The target is a DUF1543 domain-containing protein from an unclassified Rickettsia, possibly just one domain of it: MKFFENQNNNKPKLFIFYLGGKIEKCNIEIHDVIFVVGQTDIEIANKIKEKWIGSIKSLHIDSWFMIENVDGFEIEVNQDKIKSTSNNLFLLI

Our starting binder is a nanobody, numbered sequentially along its chain: QVQLQESGGGLVQAGGSLRLSCAASGSVENFQLLTWYRQAPGKQREWVATMNSRSSAGYASSVEGRFTLSRDNAKNTVYLQMNSLKPEDTAVYYCNLLYELEAYWGQGTQVTVSS

Predicted complex (target, then binder):
């Protein structure tokens, strides 16, 4: 798993994180699977913070990996934002 | 503020072993991820291994089976045991910690593997 910007590779990468922790005031354990696109650890950490709904102090990352290929097909991140999923653009989970 | 101190680097013959240490300046029991990277001169920084606070770990294919992460909670330290070292493992090794979603870096430790 790669979290850091490489001077010779400027392409953003797609990551999956399996998150766990607690919602404040409710003391309820929750888990979530999120997708994060980023090049640097700071960018990735900020995007996790935006998507995580629980307390940061309780947050743990239970599993992680970078998606480079699926079913023998290479997956690359296009720098254009994805608009609609009705056109069968796939990020396979 | 968390400070990381790496140690355990040095010169070793091919086939040898080293154990790197990454020690945190305080209790970071709830860290998200601790990652080792390495960088050889003229090359891109390369991911080596990552562990979470529950000791689940992942390794780059180039080191899997030879390198092992472990931790000592009493010392706030994570170790990288490097066995069957090869000349291509020569690099500066960096420790990175994601704690409370902030990233902290050590300054690196040199590992040199002679043939």

The site on the target has a helical part, including Asp41, Ala45, Ile48, Lys49, Ile56 and Lys57, and a strand running from His60 through Trp64, with Leu59 in a loop just before it. The nanobody brings all three of its CDR loops to this surface, while its framework meets the target's N-terminal stretch.

Every structure and outcome here is computed, with no affinity experiment behind it. We compare each variant with the working design, the best so far. Mutations are always in the binder, and in each contact the binder's residue is named first.

## Variant 1: N52E

Asn52, in CDR2, hydrogen-bonds to the backbone of the target's Ile61 and Asp62 and rests against Trp64. With glutamate here, predicted affinity decreases. Glu52 keeps only the Trp64 contact, although the binder's Ser53 takes up a bond to Ile61. A longer, acidic side chain probably fits poorly beside the strand and its Asp62.

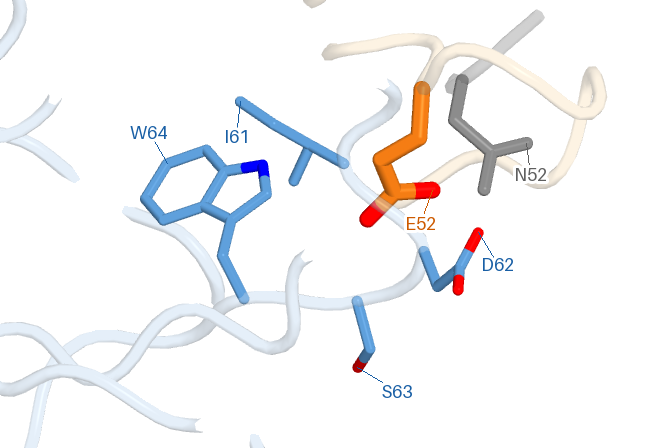
N52E beside target Ile61, Asp62, Ser63 and Trp64, with the old side chain gray, the new one orange and target residues blue. In every panel, a dashed line is a polar contact in that particular model; some don't hold up in repeat predictions, and the text doesn't count them.

## Variant 2: R54N

Arg54, also in CDR2, hydrogen-bonds to the target's His60 and forms a salt bridge with Asp62. Asparagine is predicted to be neutral, so we keep arginine. The binder shifts, Asn54 bonds to the Asp62 backbone, and framework Tyr37 gains a bond to Asp41. These new contacts may offset the lost salt bridge.

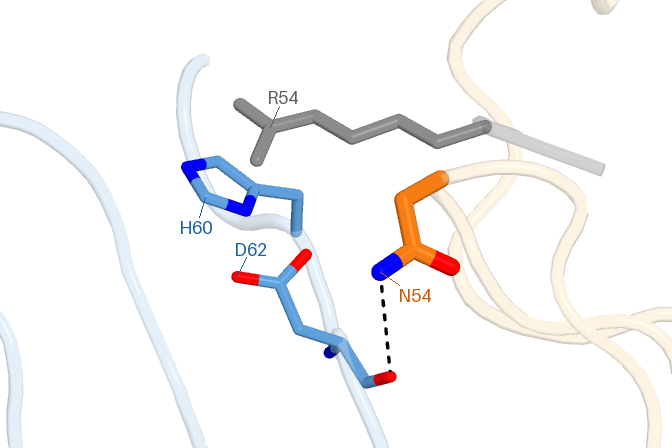
R54N with target His60 and Asp62.

## Variant 3: L101I

Leu101, in CDR3, nestles among the target's Ile48, Lys49, Ile56 and Leu59. The isoleucine variant is inferior by the score. It keeps all four partners and adds Ala45, but Gln32 loses its packing against Leu59, as does Arg54 against His60. Branching nearer the backbone may seat the binder less comfortably.

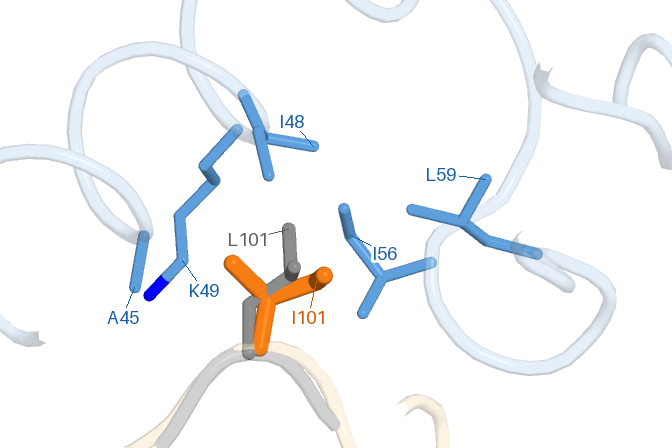
L101I among target Ala45, Ile48, Lys49, Ile56 and Leu59.

## Variant 4: L98N

Leu98, in CDR3, only grazes the target's Ala45 and Ile61. Asparagine is predicted to be strongly deleterious, and the binder can no longer be placed reliably. Such light contacts hardly explain this; perhaps leucine supports the loop or shields a nonpolar patch.

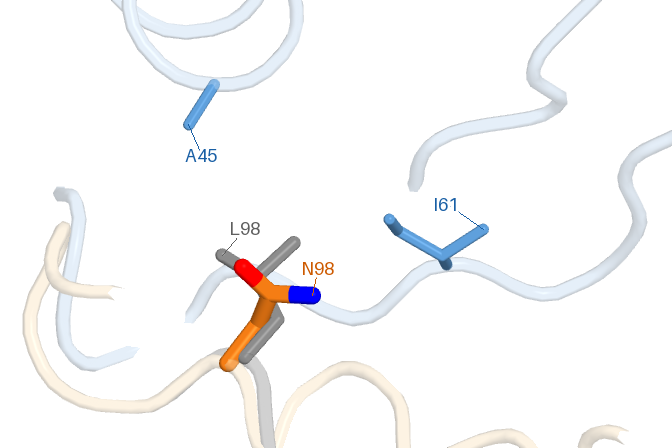
L98N laid onto the earlier design's pose, near target Ala45 and Ile61.

## Variant 5: L101Q

Next, glutamine replaces Leu101 in the pocket formed by the target's Ile48, Lys49, Ile56 and Leu59. Predicted affinity decreases sharply, and no trustworthy binding arrangement emerges. Burying an amide among hydrocarbon side chains likely costs it hydrogen bonds to water with little in return.

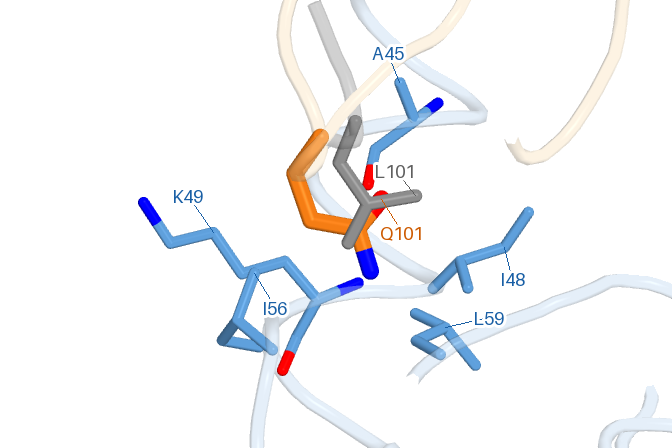
L101Q with target Ala45, Ile48, Lys49, Ile56 and Leu59.

## Variant 6: T50S

Thr50, in CDR2, leans on the target's Trp64. By the score, serine is inferior. Ser50 still reaches the tryptophan, but without threonine's methyl group it presumably covers less of the ring.

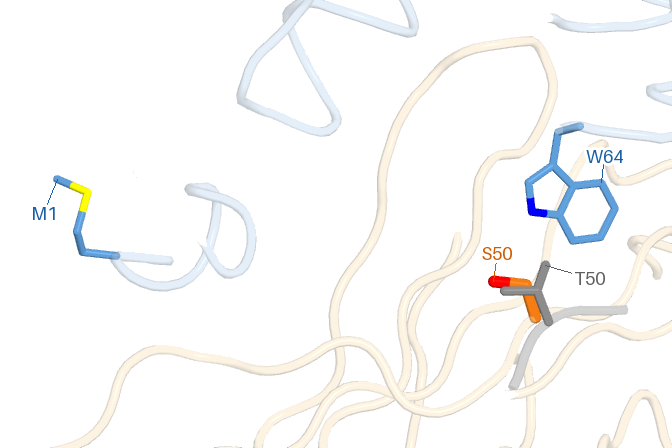
T50S with target Met1 and Trp64.

## Variant 7: L33Y

Leu33, in CDR1, sits against three hydrophobic target residues, Phe3, Ile61 and Trp64. Tyrosine brings a large decrease in predicted affinity and leaves the binder's position uncertain. Its rigid ring and hydroxyl may be too much for the space leucine fills.

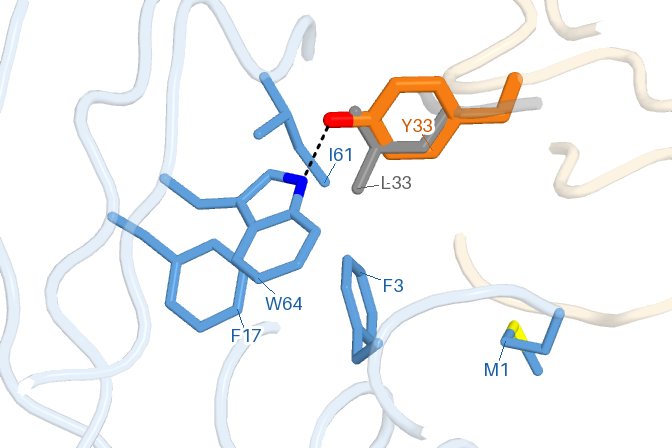
L33Y with target Met1, Phe3, Phe17, Ile61 and Trp64.

## Variant 8: N52F

We return to Asn52, with its bonds to the target's Ile61 and Asp62 backbone, and substitute phenylalanine. This is predicted to be deleterious. The ring lies along Asp62, Ser63 and Trp64, while Thr50 loses touch with Trp64. Ser53 again bonds to Ile61, but neither that nor the added bulk seems to replace asparagine's hydrogen bonds.

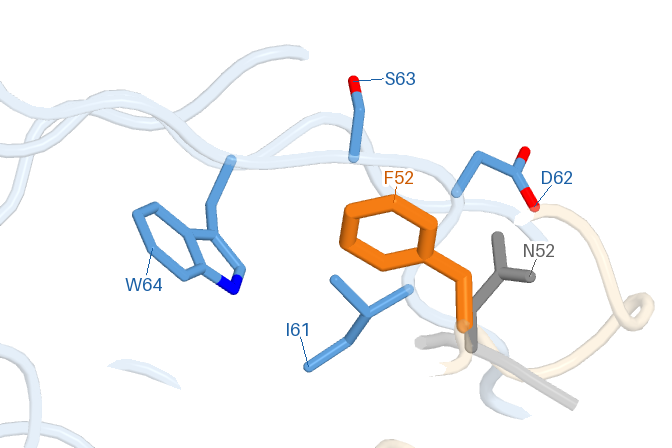
N52F beside target Ile61, Asp62, Ser63 and Trp64.

## Variant 9: L101Y

Now tyrosine takes the place of Leu101 against the target's Ile48, Lys49, Ile56 and Leu59. The variant is far inferior by the score, with no dependable model of the complex. Taken with isoleucine and glutamine, this suggests a pocket selective for both shape and nonpolar character.

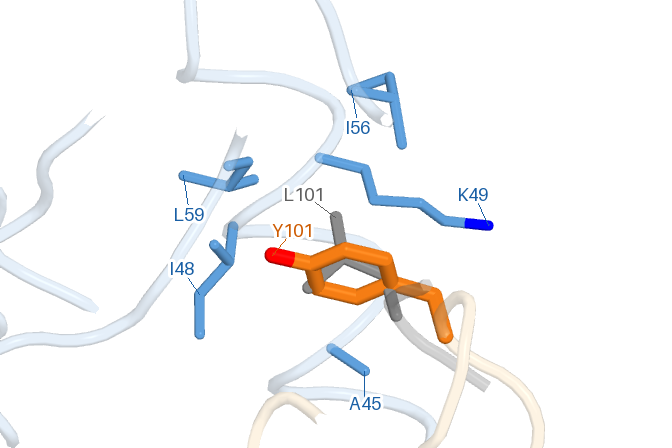
L101Y with target Ala45, Ile48, Lys49, Ile56 and Leu59.

## Variant 10: A103S

Ala103, in CDR3, makes only glancing contact with the target's Asp41. With serine, predicted affinity increases, and this variant becomes the working design. The new hydroxyl hydrogen-bonds to Asp41, and the binder's Trp105 now touches and bonds to that aspartate too. A small donor plausibly satisfies the carboxylate without crowding it.

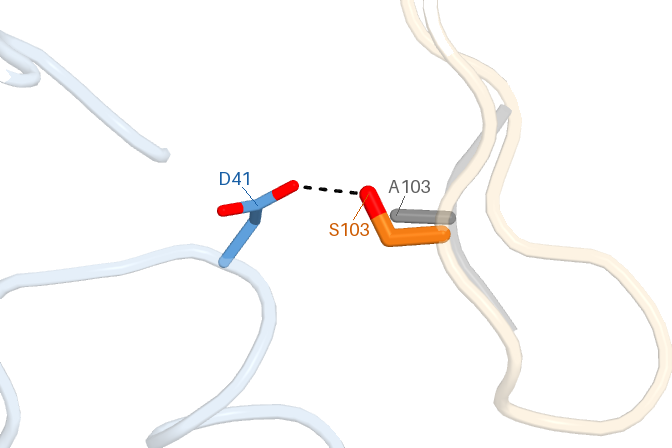
A103S facing target Asp41.

## Variant 11: L98V

In the new working design, we exchange Leu98, which brushes the target's Ala45 and Ile61, for valine. The predicted effect is strongly deleterious. Val98 just reaches Ala45 and misses Ile61, and Trp105 lets go of Asp41. Since valine is also hydrophobic, leucine's length and shape appear to matter, perhaps in positioning CDR3.

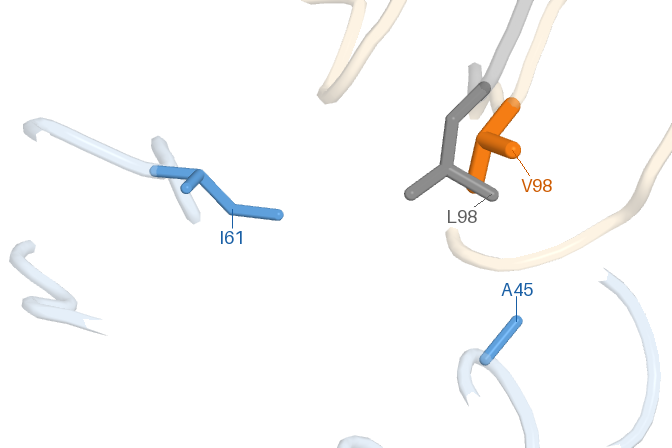
L98V near target Ala45 and Ile61.

## Variant 12: N52S

At this stage Asn52 bonds to the backbone of the target's Ile61 and touches Trp64. The serine variant is superior by the score, so N52S joins A103S in the working design. Ser52 keeps the backbone bond and fits against Ile61 itself. The binder resettles: Leu33 trades Trp64 for Phe17, Trp47 meets Trp64, and Gln44 bonds to Asn10. A shorter donor may let CDR2 sit closer to the strand.

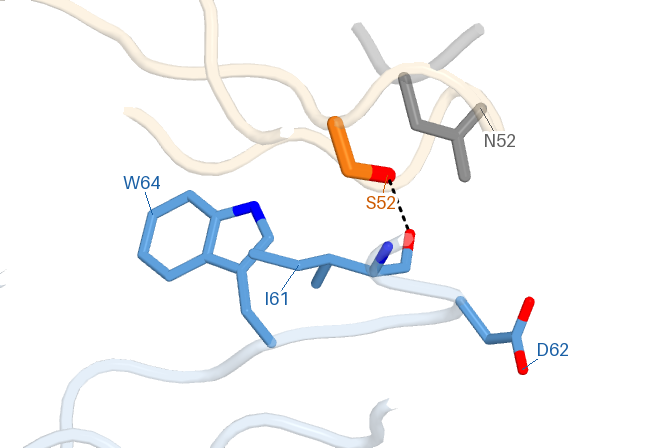
N52S beside target Ile61, Asp62 and Trp64.

## Variant 13: S52P

Proline now replaces Ser52, which touches the target's Ile61 and bonds to its backbone. Predicted affinity decreases steeply. Pro52 contacts only Trp64, the binder moves, and Arg54 loses its packing against Ile61 and Asp62. Proline cannot donate a hydrogen bond, and its ring may also distort the loop.

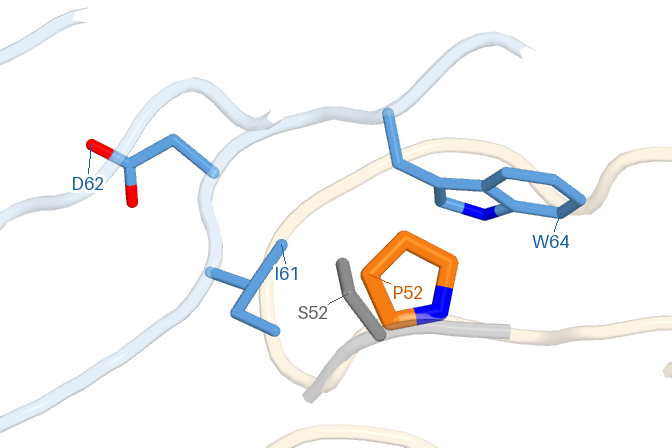
S52P beside target Ile61, Asp62 and Trp64.

## Variant 14: Q32M

Gln32, in CDR1, lies against the target's Leu59 and Ile61 and hydrogen-bonds to the Leu59 backbone. Methionine is predicted to be deleterious. It keeps both neighbors and adds Ile48, but the hydrogen bond disappears, along with the contact from Leu33 to Phe17. Even in these hydrophobic surroundings, the backbone bond seems worth more than extra packing.

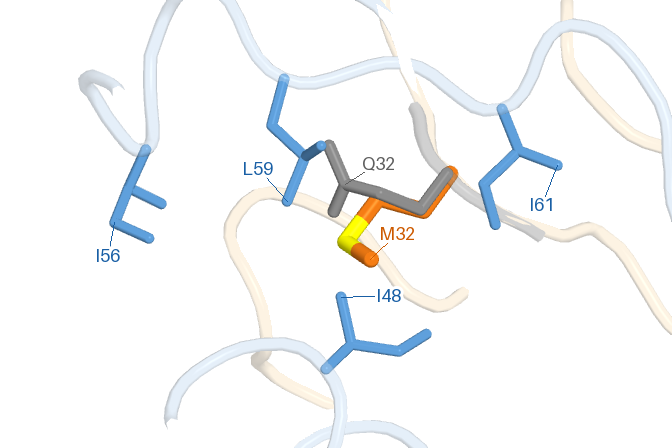
Q32M with target Ile48, Ile56, Leu59 and Ile61.

## Variant 15: T50V

We change Thr50, still resting on the target's Trp64, to the similarly shaped valine. By the score, the result is far inferior. Val50 touches Trp64, but the binder is displaced, and Leu33, Gln44 and Trp47 lose the contacts that came with N52S. Serine lacks threonine's methyl and valine its hydroxyl, so both groups probably matter, though the contacts do not reveal the hydroxyl's role.

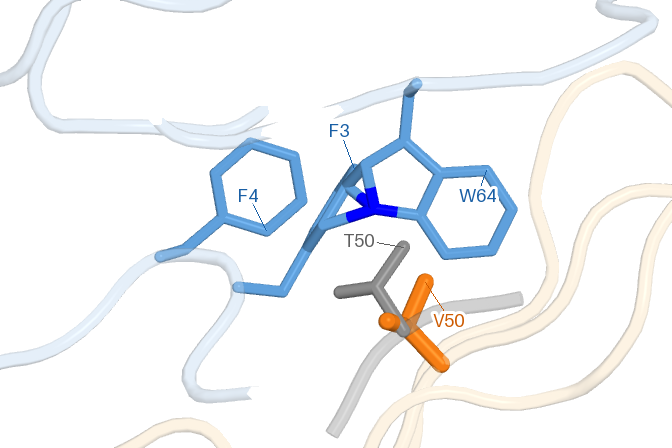
T50V with target Phe3, Phe4 and Trp64.

## Variant 16: S103K

Ser103 donates a hydrogen bond to the target's Asp41. On changing it to lysine, predicted affinity decreases. Lys103 does form a salt bridge with Asp41, and Tyr37 gains a bond there, but Asn96 loses its own, and Leu33 and Gln44 part from Phe17 and Asn10. The long side chain may disturb more than its charge repays.

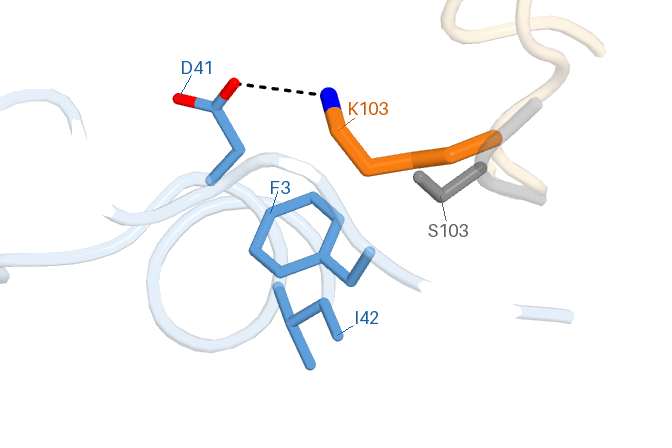
S103K with target Phe3, Asp41 and Ile42.

## Variant 17: L101I

We revisit isoleucine with both serines in place, Leu101 still contacting the target's Ile48, Lys49, Ile56 and Leu59. The mutation is predicted to be strongly deleterious. Ile101 again adds Ala45, while Leu33 loses Phe17, Gln44 loses Asn10, and Asn96 loses its bond to Asp41. A small change of shape in this pocket seems to carry across the interface.

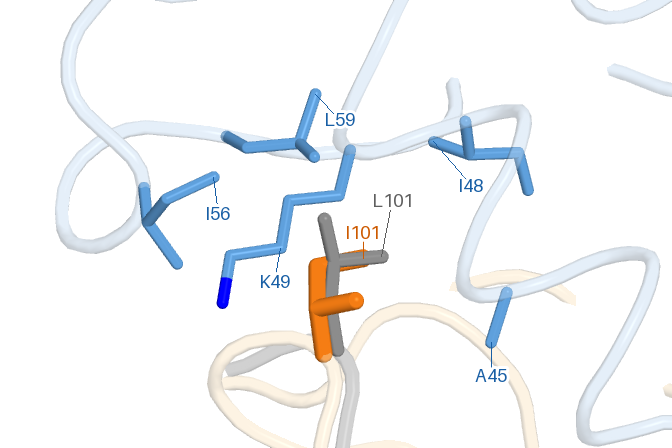
L101I in the later design, among target Ala45, Ile48, Lys49, Ile56 and Leu59.

## Variant 18: E100Q

Glu100, in CDR3, skims the target's Ile56 and Lys57. Glutamine leaves predicted affinity essentially unchanged, and glutamate stays. Gln100 makes the same faint contacts, while Leu33 regains Trp64 and Gln44 loses its bond to Asn10. Despite the nearby lysine, the negative charge apparently contributes little.

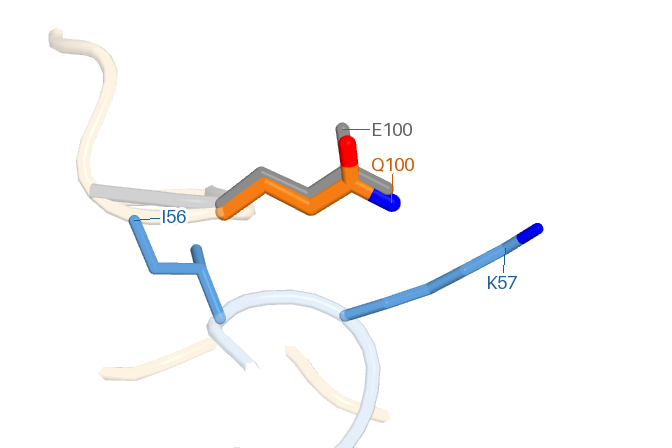
E100Q near target Ile56 and Lys57.

## What this target wants from a binder

The best design overall carries N52S+A103S. It is far superior to the start by the score, and its interface is predicted with confidence: QVQLQESGGGLVQAGGSLRLSCAASGSVENFQLLTWYRQAPGKQREWVATMSSRSSAGYASSVEGRFTLSRDNAKNTVYLQMNSLKPEDTAVYYCNLLYELESYWGQGTQVTVSS

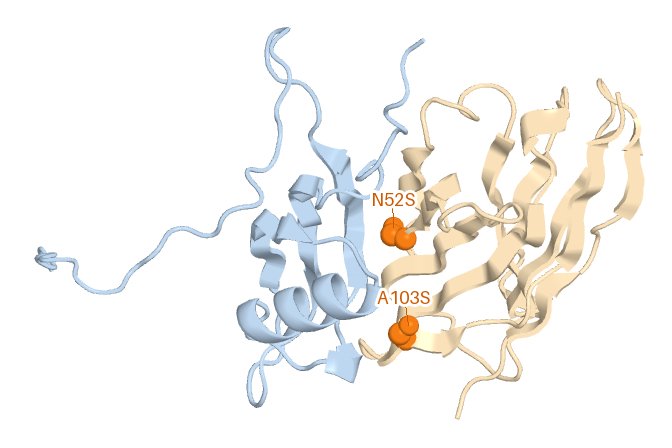
The final complex, with the target pale blue, the binder pale orange and side chains that differ from the start as orange spheres.

The predictions favor hydrophobic side chains of closely matched shape. Binder position 101 prefers leucine in the pocket of the target's Ile48, Lys49, Ile56 and Leu59. Leu98 beside Ala45 matters more than its light contact suggests, and Leu33 suits Phe17 and Ile61. The target's Trp64 is covered by Trp47 and Thr50, where threonine outperforms both serine and valine.

Around this packing, the predictions favor neutral hydrogen-bond donors: Gln32 for the target's Leu59 backbone, a small serine at 52 for the Ile61 backbone, and Ser103, alongside Asn96, for Asp41. Charge looks less important where it is tested, since binder positions 54 and 100 each tolerate a neutral amide.

The models argue against aromatic rings at binder positions 33, 52 and 101, polar or beta-branched replacements at 98 and 101, glutamate or proline at 52, and giving up a well-placed hydrogen bond for methionine at 32 or lysine at 103.